A helical minibinder against a LysR family regulator

The target is a LysR family transcriptional regulator from Parasutterella excrementihominis, and the sequence used may cover only one domain. Its site is mostly helical, combining an arginine-bearing region near the N-terminus with a hydrophobic stretch near the C-terminus. All structures and effects described here come from computational prediction, and real binding may differ.

Target sequence: MDLRSLRFFLAVAENNGVQKAAESLHLTQPNISRTLKALEEELNAQLFVRTARGVEITEEGELLRMRAEEILSLVGKTKAEFIDSKGSELSGEVRIAAGESEGMRNVIRAMSLFKAIIRKLSSQ

Starting binder: SEEEKKEIIREAALDFLKAAKKYLKELEEKYRADPGSESLRAQVEGARRTVNTAGRAVQEAFSQ

In silico complex, binder last:
């Protein structure tokens, strides 16, 4: 079980279906479906069921949803703590918009980290 | 390793996309409540471009 599996699982839960989850992640349905199948096999549990109205989350799926949100939130907080301690080293091209836009700050932080990772890993 | 580098890049791209989509959703809700606002319209358009950039980053990260 890894963080990508939890992200894909949450995307399916939020979108009530694999197709919409794949669209929201800019990925393909096979990418999502294979990951969910492996996750269900690892947990020995059905996380979703197909009904006449589409895909619905099970009780085991709801438990996992709560835990996955907690896990991913903690990962995000942990990464942010290391970014903040190195904020002066991450000289980004990103401009912070004025005001109280917490969402904009989150985007800038995530984009800056992505660019830094690409720059670091592309150097030989 | 190369596989570890790919996974690191993939996780960062997914984080970027998630943050961009959440911000766009928040702006779209505000714009829906004030559809005459030129400022909110411009912010929504900018956020949409950022989502597109993040989406291409995800596609690229998983194509390798």
């Amino acid at each position: 079980m890894d963080l990508r599996s939890l992200r894909f699982f949450l995307a399916v839960a939020e979108n009530n279906g694999v197709q919409k989850a794949a669209e929201s992640l800019h990925l393909t349905q096979p990418n999502i479906s294979r990951t969910l199948k492996a996750l269900e096999e690892e947990l020995n549990a059905q996380l979703f069921v197909r009904t006449a109205r589409g895909v619905e989350i099970t009780e085991e799926g709801e438990l996992l949803r709560m835990r996955a949100e907690e896990i991913l939130s903690l990962v995000g907080k942990t990464k942010a703590e290391f970014i903040d301690s190195k904020g002066s080293e991450l000289s980004g091209e990103v401009r912070i918009a004025a005001g109280e836009s917490e969402g904009m700050r989150n985007v800038i932080r995530a984009m800056s980290l992505f660019k830094a990772i690409i720059r670091k890993l592309s150097s030989q | 390793s190369e596989e570890e580098k790919k996974e690191i890049i993939r996780e960062a791209a997914l984080d970027f996309l998630k943050a961009a989509k959440k911000y766009l959703k928040e702006l779209e809700e505000k714009y829906r409540a004030d559809p005459g606002s030129e400022s909110l319209r411009a912010q929504v358009e900018g956020a949409r471009r950022t989502v597109n950039t993040a989406g291409r980053a995800v596609q690229e990260a998983f194509s390798q």

The binder has 64 residues. In its first helix, Glu7 pairs with target Arg4, and Glu11 and Asp15 with target Arg7, while Ile8, Ile9, Ala12, Ala13, Phe16, Ala19 and Tyr23 cover the hydrophobic stretch. In its second helix, Val58 and Phe62 rest against target Leu27. Swaps always refer to the binder.

The first design carries K21Q, and computed binding goes up. Both lysine and glutamine hydrogen bond to the backbone of target Ser24, and binder Phe16 loses its contact with target Phe114, so the contacts do not explain the gain. This becomes the running best.

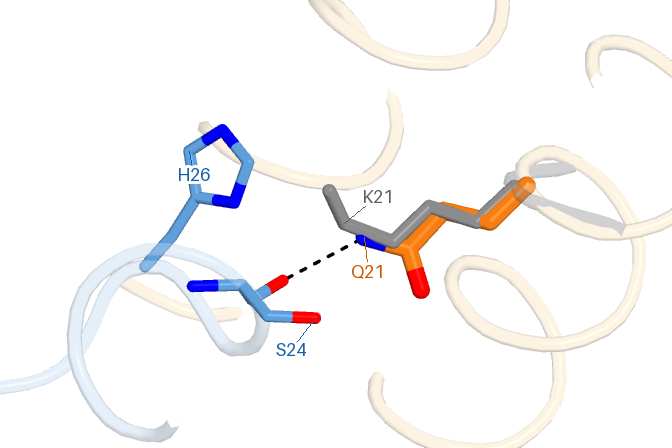
K21Q beside target Ser24 and His26, with the old side chain in gray, the new one in orange and target residues in blue. Throughout, dashed lines are the polar contacts of just the one model drawn; some don't hold up in repeat predictions, and the text doesn't count them.

Adding F16W/A19E/Q59R leaves predicted affinity about the same. The larger Trp16 reaches target Phe114, Glu19 adds target Asn106 and Ala110 to its Val107 contact, and Arg59 gains a hydrogen bond to target His26. The extra contacts bring no net benefit, and the swaps are dropped.

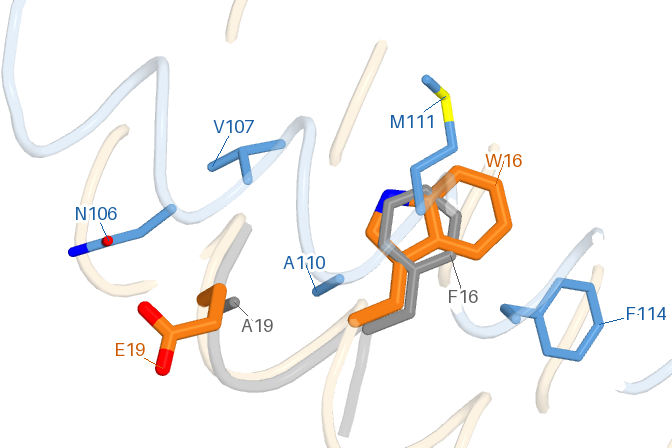
F16W and A19E with target Asn106, Val107, Ala110, Met111 and Phe114.

With E26N, the predicted effect is neutral. Binder Glu26 only grazes target Gly103 and asparagine makes no lasting contact, as fits a position at the interface's edge. Glutamate stays.

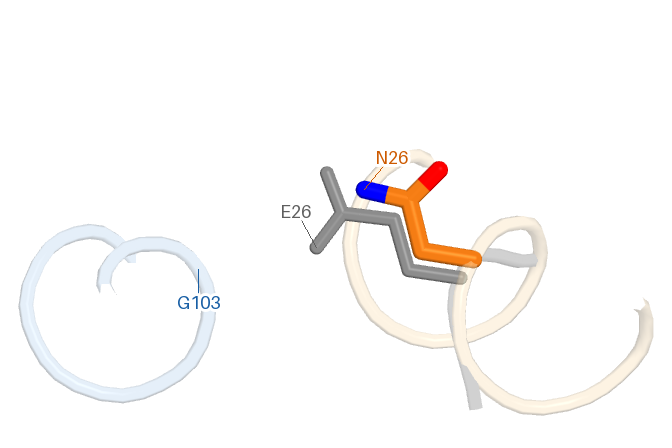
E26N near target Gly103.

Y23R is expected to reduce affinity. Binder Tyr23 lies over target Gly103, Met104 and Val107, whereas the arginine design cannot be placed reliably. A charge is probably unwelcome on this nonpolar patch, and the swap is discarded.

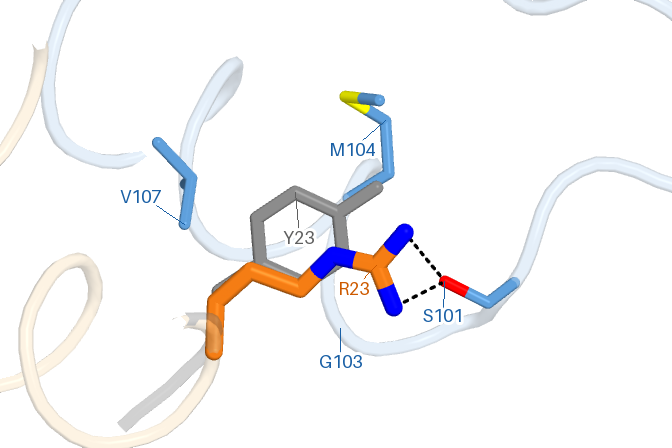
Y23R with target Ser101, Gly103, Met104 and Val107.

The E11D/Q59M/F62M design shows little change in computed binding. The binder does shift, however, losing its salt bridges to target Arg4 and Arg7, and the shorter Asp11 finds no stable partner. Met59 moves from target His26 to Arg7, Leu72 and Val75, and Met62 from target Arg4, Phe8 and Leu27 to Lys79 and Ile83. New packing may offset the lost charge pairs. The running best still carries only K21Q.

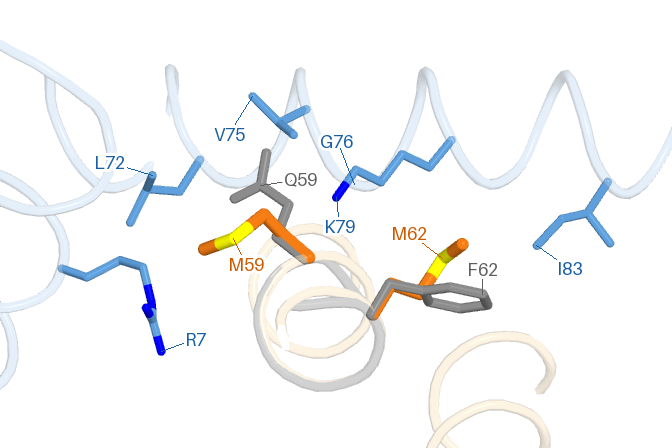
F62M and Q59M with target Arg7, Leu72, Val75, Lys79 and Ile83, the old binder overlaid on the new pose.

T50I, in the second helix, is expected to leave affinity much as it is. Isoleucine packs against target Val107, which threonine only brushes, but this added hydrophobic contact seems to count for little. It is not kept.

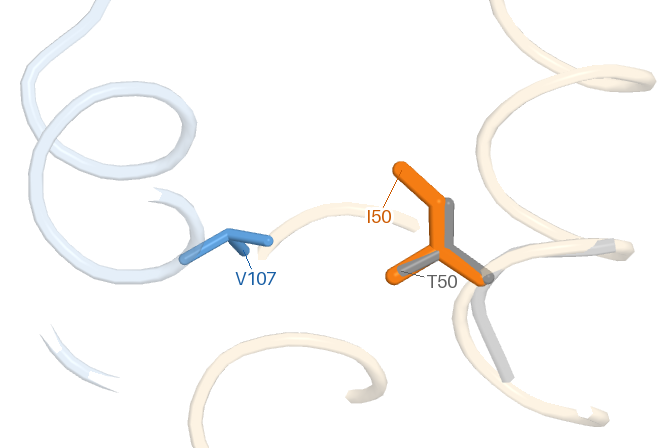
T50I beside target Val107.

The L14V design is expected to be a weaker binder. Leucine sits against target Arg4, Arg7 and Phe8, while valine merely skims target Ala80 in a shifted pose. Binder Lys18 gains a salt bridge to target Asp84, but binder Glu7 and Glu11 lose theirs. Leucine's longer reach likely helps seat the helix, and it stays.

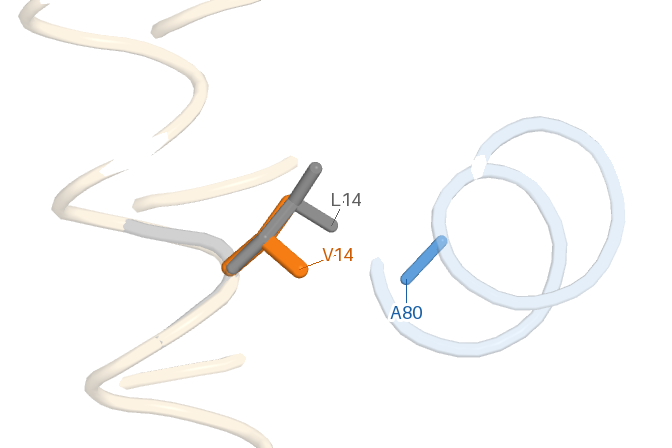
L14V near target Ala80, the old binder overlaid on the new pose.

For E11L/A20V/Q59L, the predicted effect is negative. The swaps remove the acid that pairs with target Arg7, enlarge a residue close to target Val107 and replace the glutamine on target His26. No dependable pose emerges and no single swap can be blamed, so all are set aside.

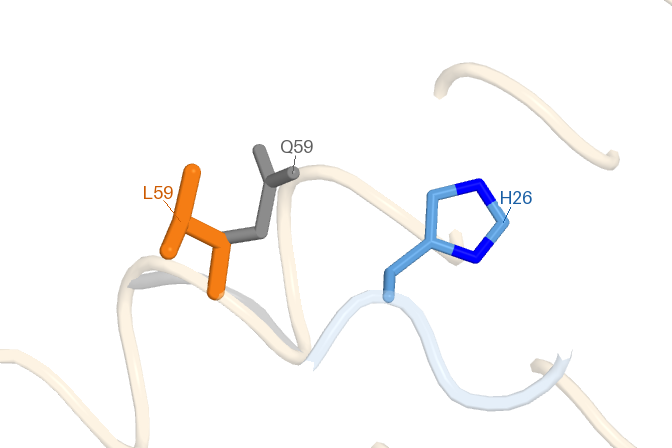
Q59L near target His26, the variant overlaid on the earlier design's pose.

K18F is expected to enhance affinity greatly. Lysine at this first-helix position holds a positive charge near target Arg7, whereas phenylalanine packs against target Arg7, Leu10 and Leu72. The gain plausibly comes from both relieving repulsion and covering nonpolar surface. Binder Glu11 and Lys25 also gain salt bridges to target Arg4 and Glu14, respectively, while binder Gln59 leaves target His26. The running best is now K18F/K21Q.

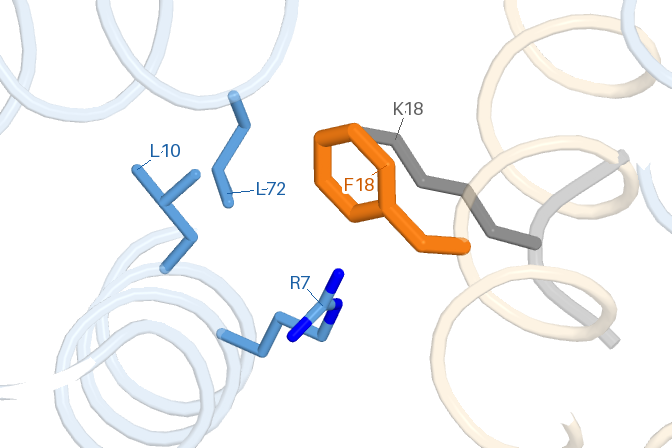
K18F with target Arg7, Leu10 and Leu72.

Computed binding holds roughly level with Y23N. Asparagine keeps the contacts with target Gly103 and Val107 and trades packing against Met104 for a hydrogen bond to its backbone. The ring thus appears dispensable, which suggests that arginine's trouble is its charge or length. The running best is unchanged.

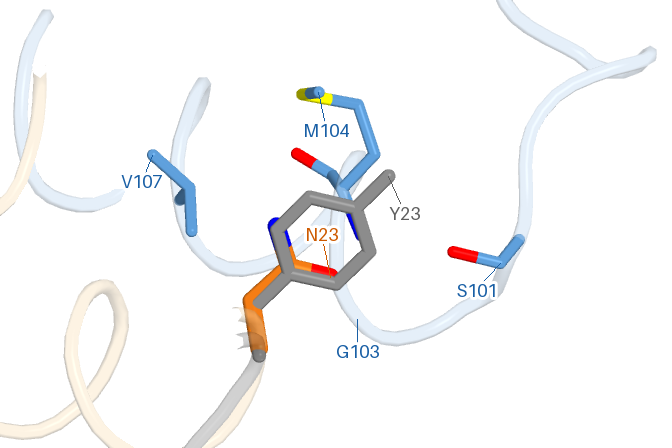
Y23N with target Ser101, Gly103, Met104 and Val107.

With G55A, in the second helix, computed binding goes down sharply. Glycine scarcely meets target His26, while alanine presses against it. Binder Gln59 returns to that histidine, and binder Gln21 loses its hydrogen bond to the target's Ser24 backbone. Even a methyl group may crowd this target loop, so glycine stays.

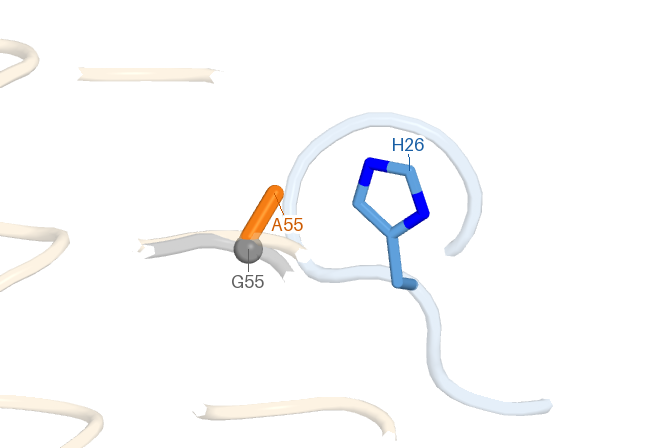
G55A beside target His26.

The predicted effect of F16W/F18Y/Y23N is positive. Trp16 adds target Phe114 to its contacts with Ala110 and Met111. Tyr18 keeps target Leu72 but gives up Arg7 and Leu10, and Asn23 bonds to the backbone of target Met104. Binder Gln21 loses a hydrogen bond to target Ser24, though the backbone one remains. Fuller packing by tryptophan may help, but Y23N alone and the earlier design containing F16W are both neutral, so the credit belongs to the set. All three swaps enter the running best.

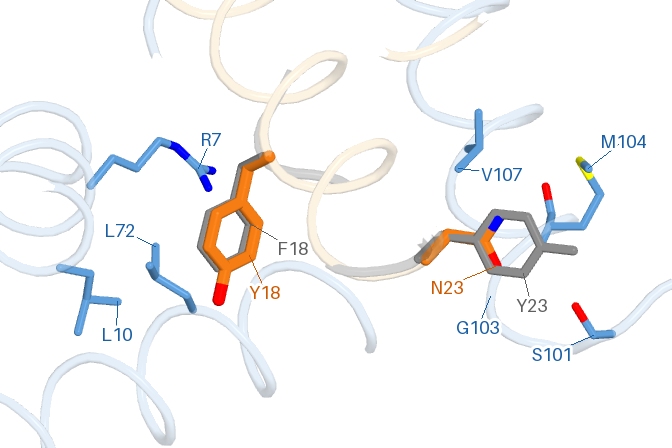
Y23N and F18Y with target Arg7, Leu10, Leu72, Gly103, Met104 and Val107.

Y18M/E26L/F62V is expected to give a much weaker binder. Met18 leaves target Leu72 for Arg7 and Leu25, and Leu26 has no consistent contact. Val62 only grazes target His26 and Leu27, where phenylalanine lies against Arg4 and Leu27. Binder Leu14 also slides from target Arg4 and Phe8 to Leu25 and Leu27, and binder Asp15 loses a salt bridge to target Lys79. Losing both aromatic rings is a likely cause, though the effects cannot be separated. None of the swaps is kept.

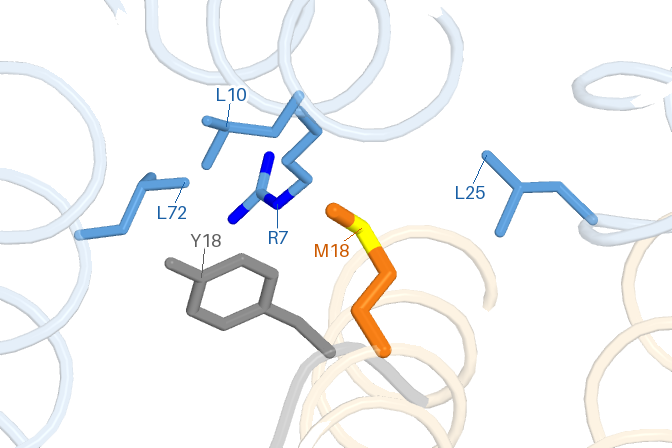
Y18M with target Arg7, Leu10, Leu25 and Leu72.

For Y18F/R32K/A42R, computed binding goes down. Phe18 regains target Arg7 and Leu10 alongside Leu72, but binder Asn23 loses its bond to the target's Met104 backbone. Binder positions 32 and 42 make no lasting target contact before or after. They could still act indirectly, so this does not prove tyrosine better than phenylalanine. The running best stands.

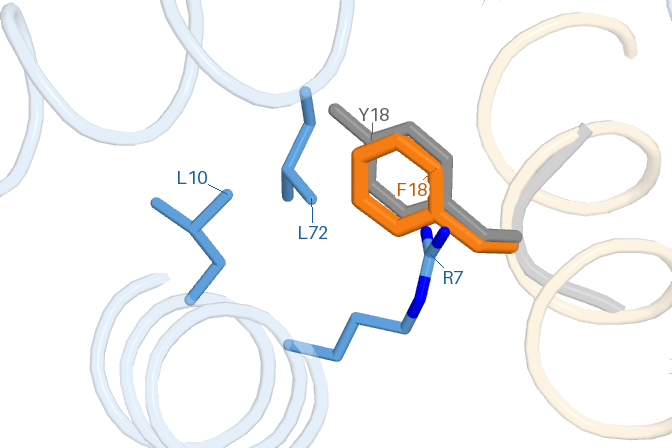
Y18F with target Arg7, Leu10 and Leu72.

F62E has a strongly negative predicted effect. Glutamate still touches target Leu27 and forms a salt bridge with target Arg4, but binder Glu7 and Glu11 lose their bridges to that arginine, and binder Asn23 loses its hydrogen bond. The new acid seems to compete for an occupied partner while sacrificing the ring's packing. Phenylalanine is retained.

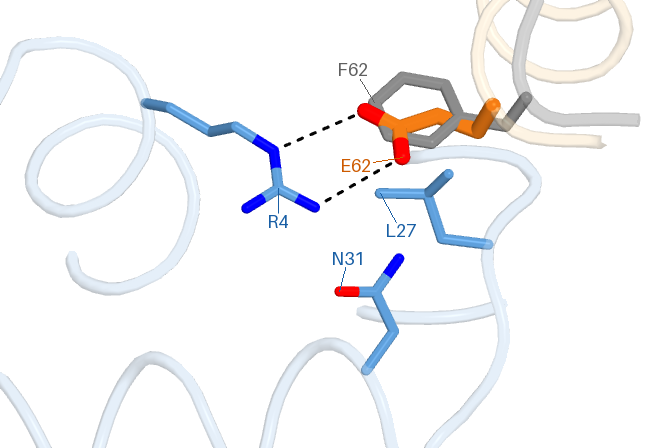
F62E with target Arg4, Leu27 and Asn31.

E11Y is expected to reduce affinity substantially. Tyrosine gives up the salt bridge to target Arg4 for packing against target Leu3 and a hydrogen bond to target Lys79. Binder Ala19 and Phe62 also pick up target Asn106 and Phe8, respectively. These contacts apparently cannot replace an acid beside this basic patch, and the swap is dropped.

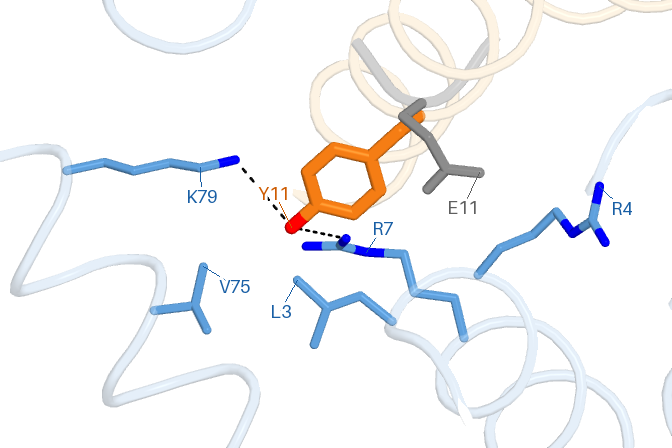
E11Y with target Leu3, Arg4, Arg7, Val75 and Lys79.

The best design overall is F16W/K18Y/K21Q/Y23N relative to the start. It is expected to be a much stronger binder than the starting design, and its interface is predicted with confidence.

Final binder: SEEEKKEIIREAALDWLYAAQKNLKELEEKYRADPGSESLRAQVEGARRTVNTAGRAVQEAFSQ

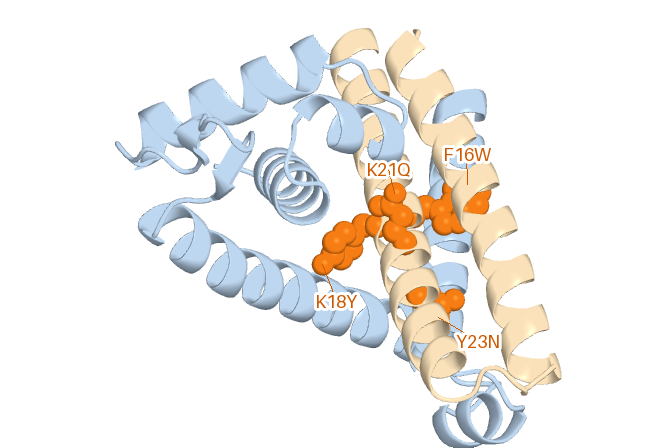
The final complex, with the target in pale blue, the binder in pale orange and side chains that differ from the start as orange spheres.

Against this target, the predictions favor a first helix that is acidic toward the basic patch and nonpolar toward the hydrophobic stretch. Binder Glu7 and Glu11 pair with target Arg4, and binder Asp15 with target Arg7 and Lys79. Binder Ile8, Ile9, Ala12, Ala13, Ala19 and an aromatic at 16 cover the target from Val107 to Leu121. The clearest gain comes from an aromatic in place of lysine at binder position 18, facing target Leu72. Elsewhere on the binder, the predictions favor leucine at 14, glutamine at 21, tyrosine or asparagine at 23, glycine at 55 and phenylalanine at 62. They disfavor tyrosine at 11, valine at 14, arginine at 23, alanine at 55 and glutamate at 62, even where those swaps create new contacts.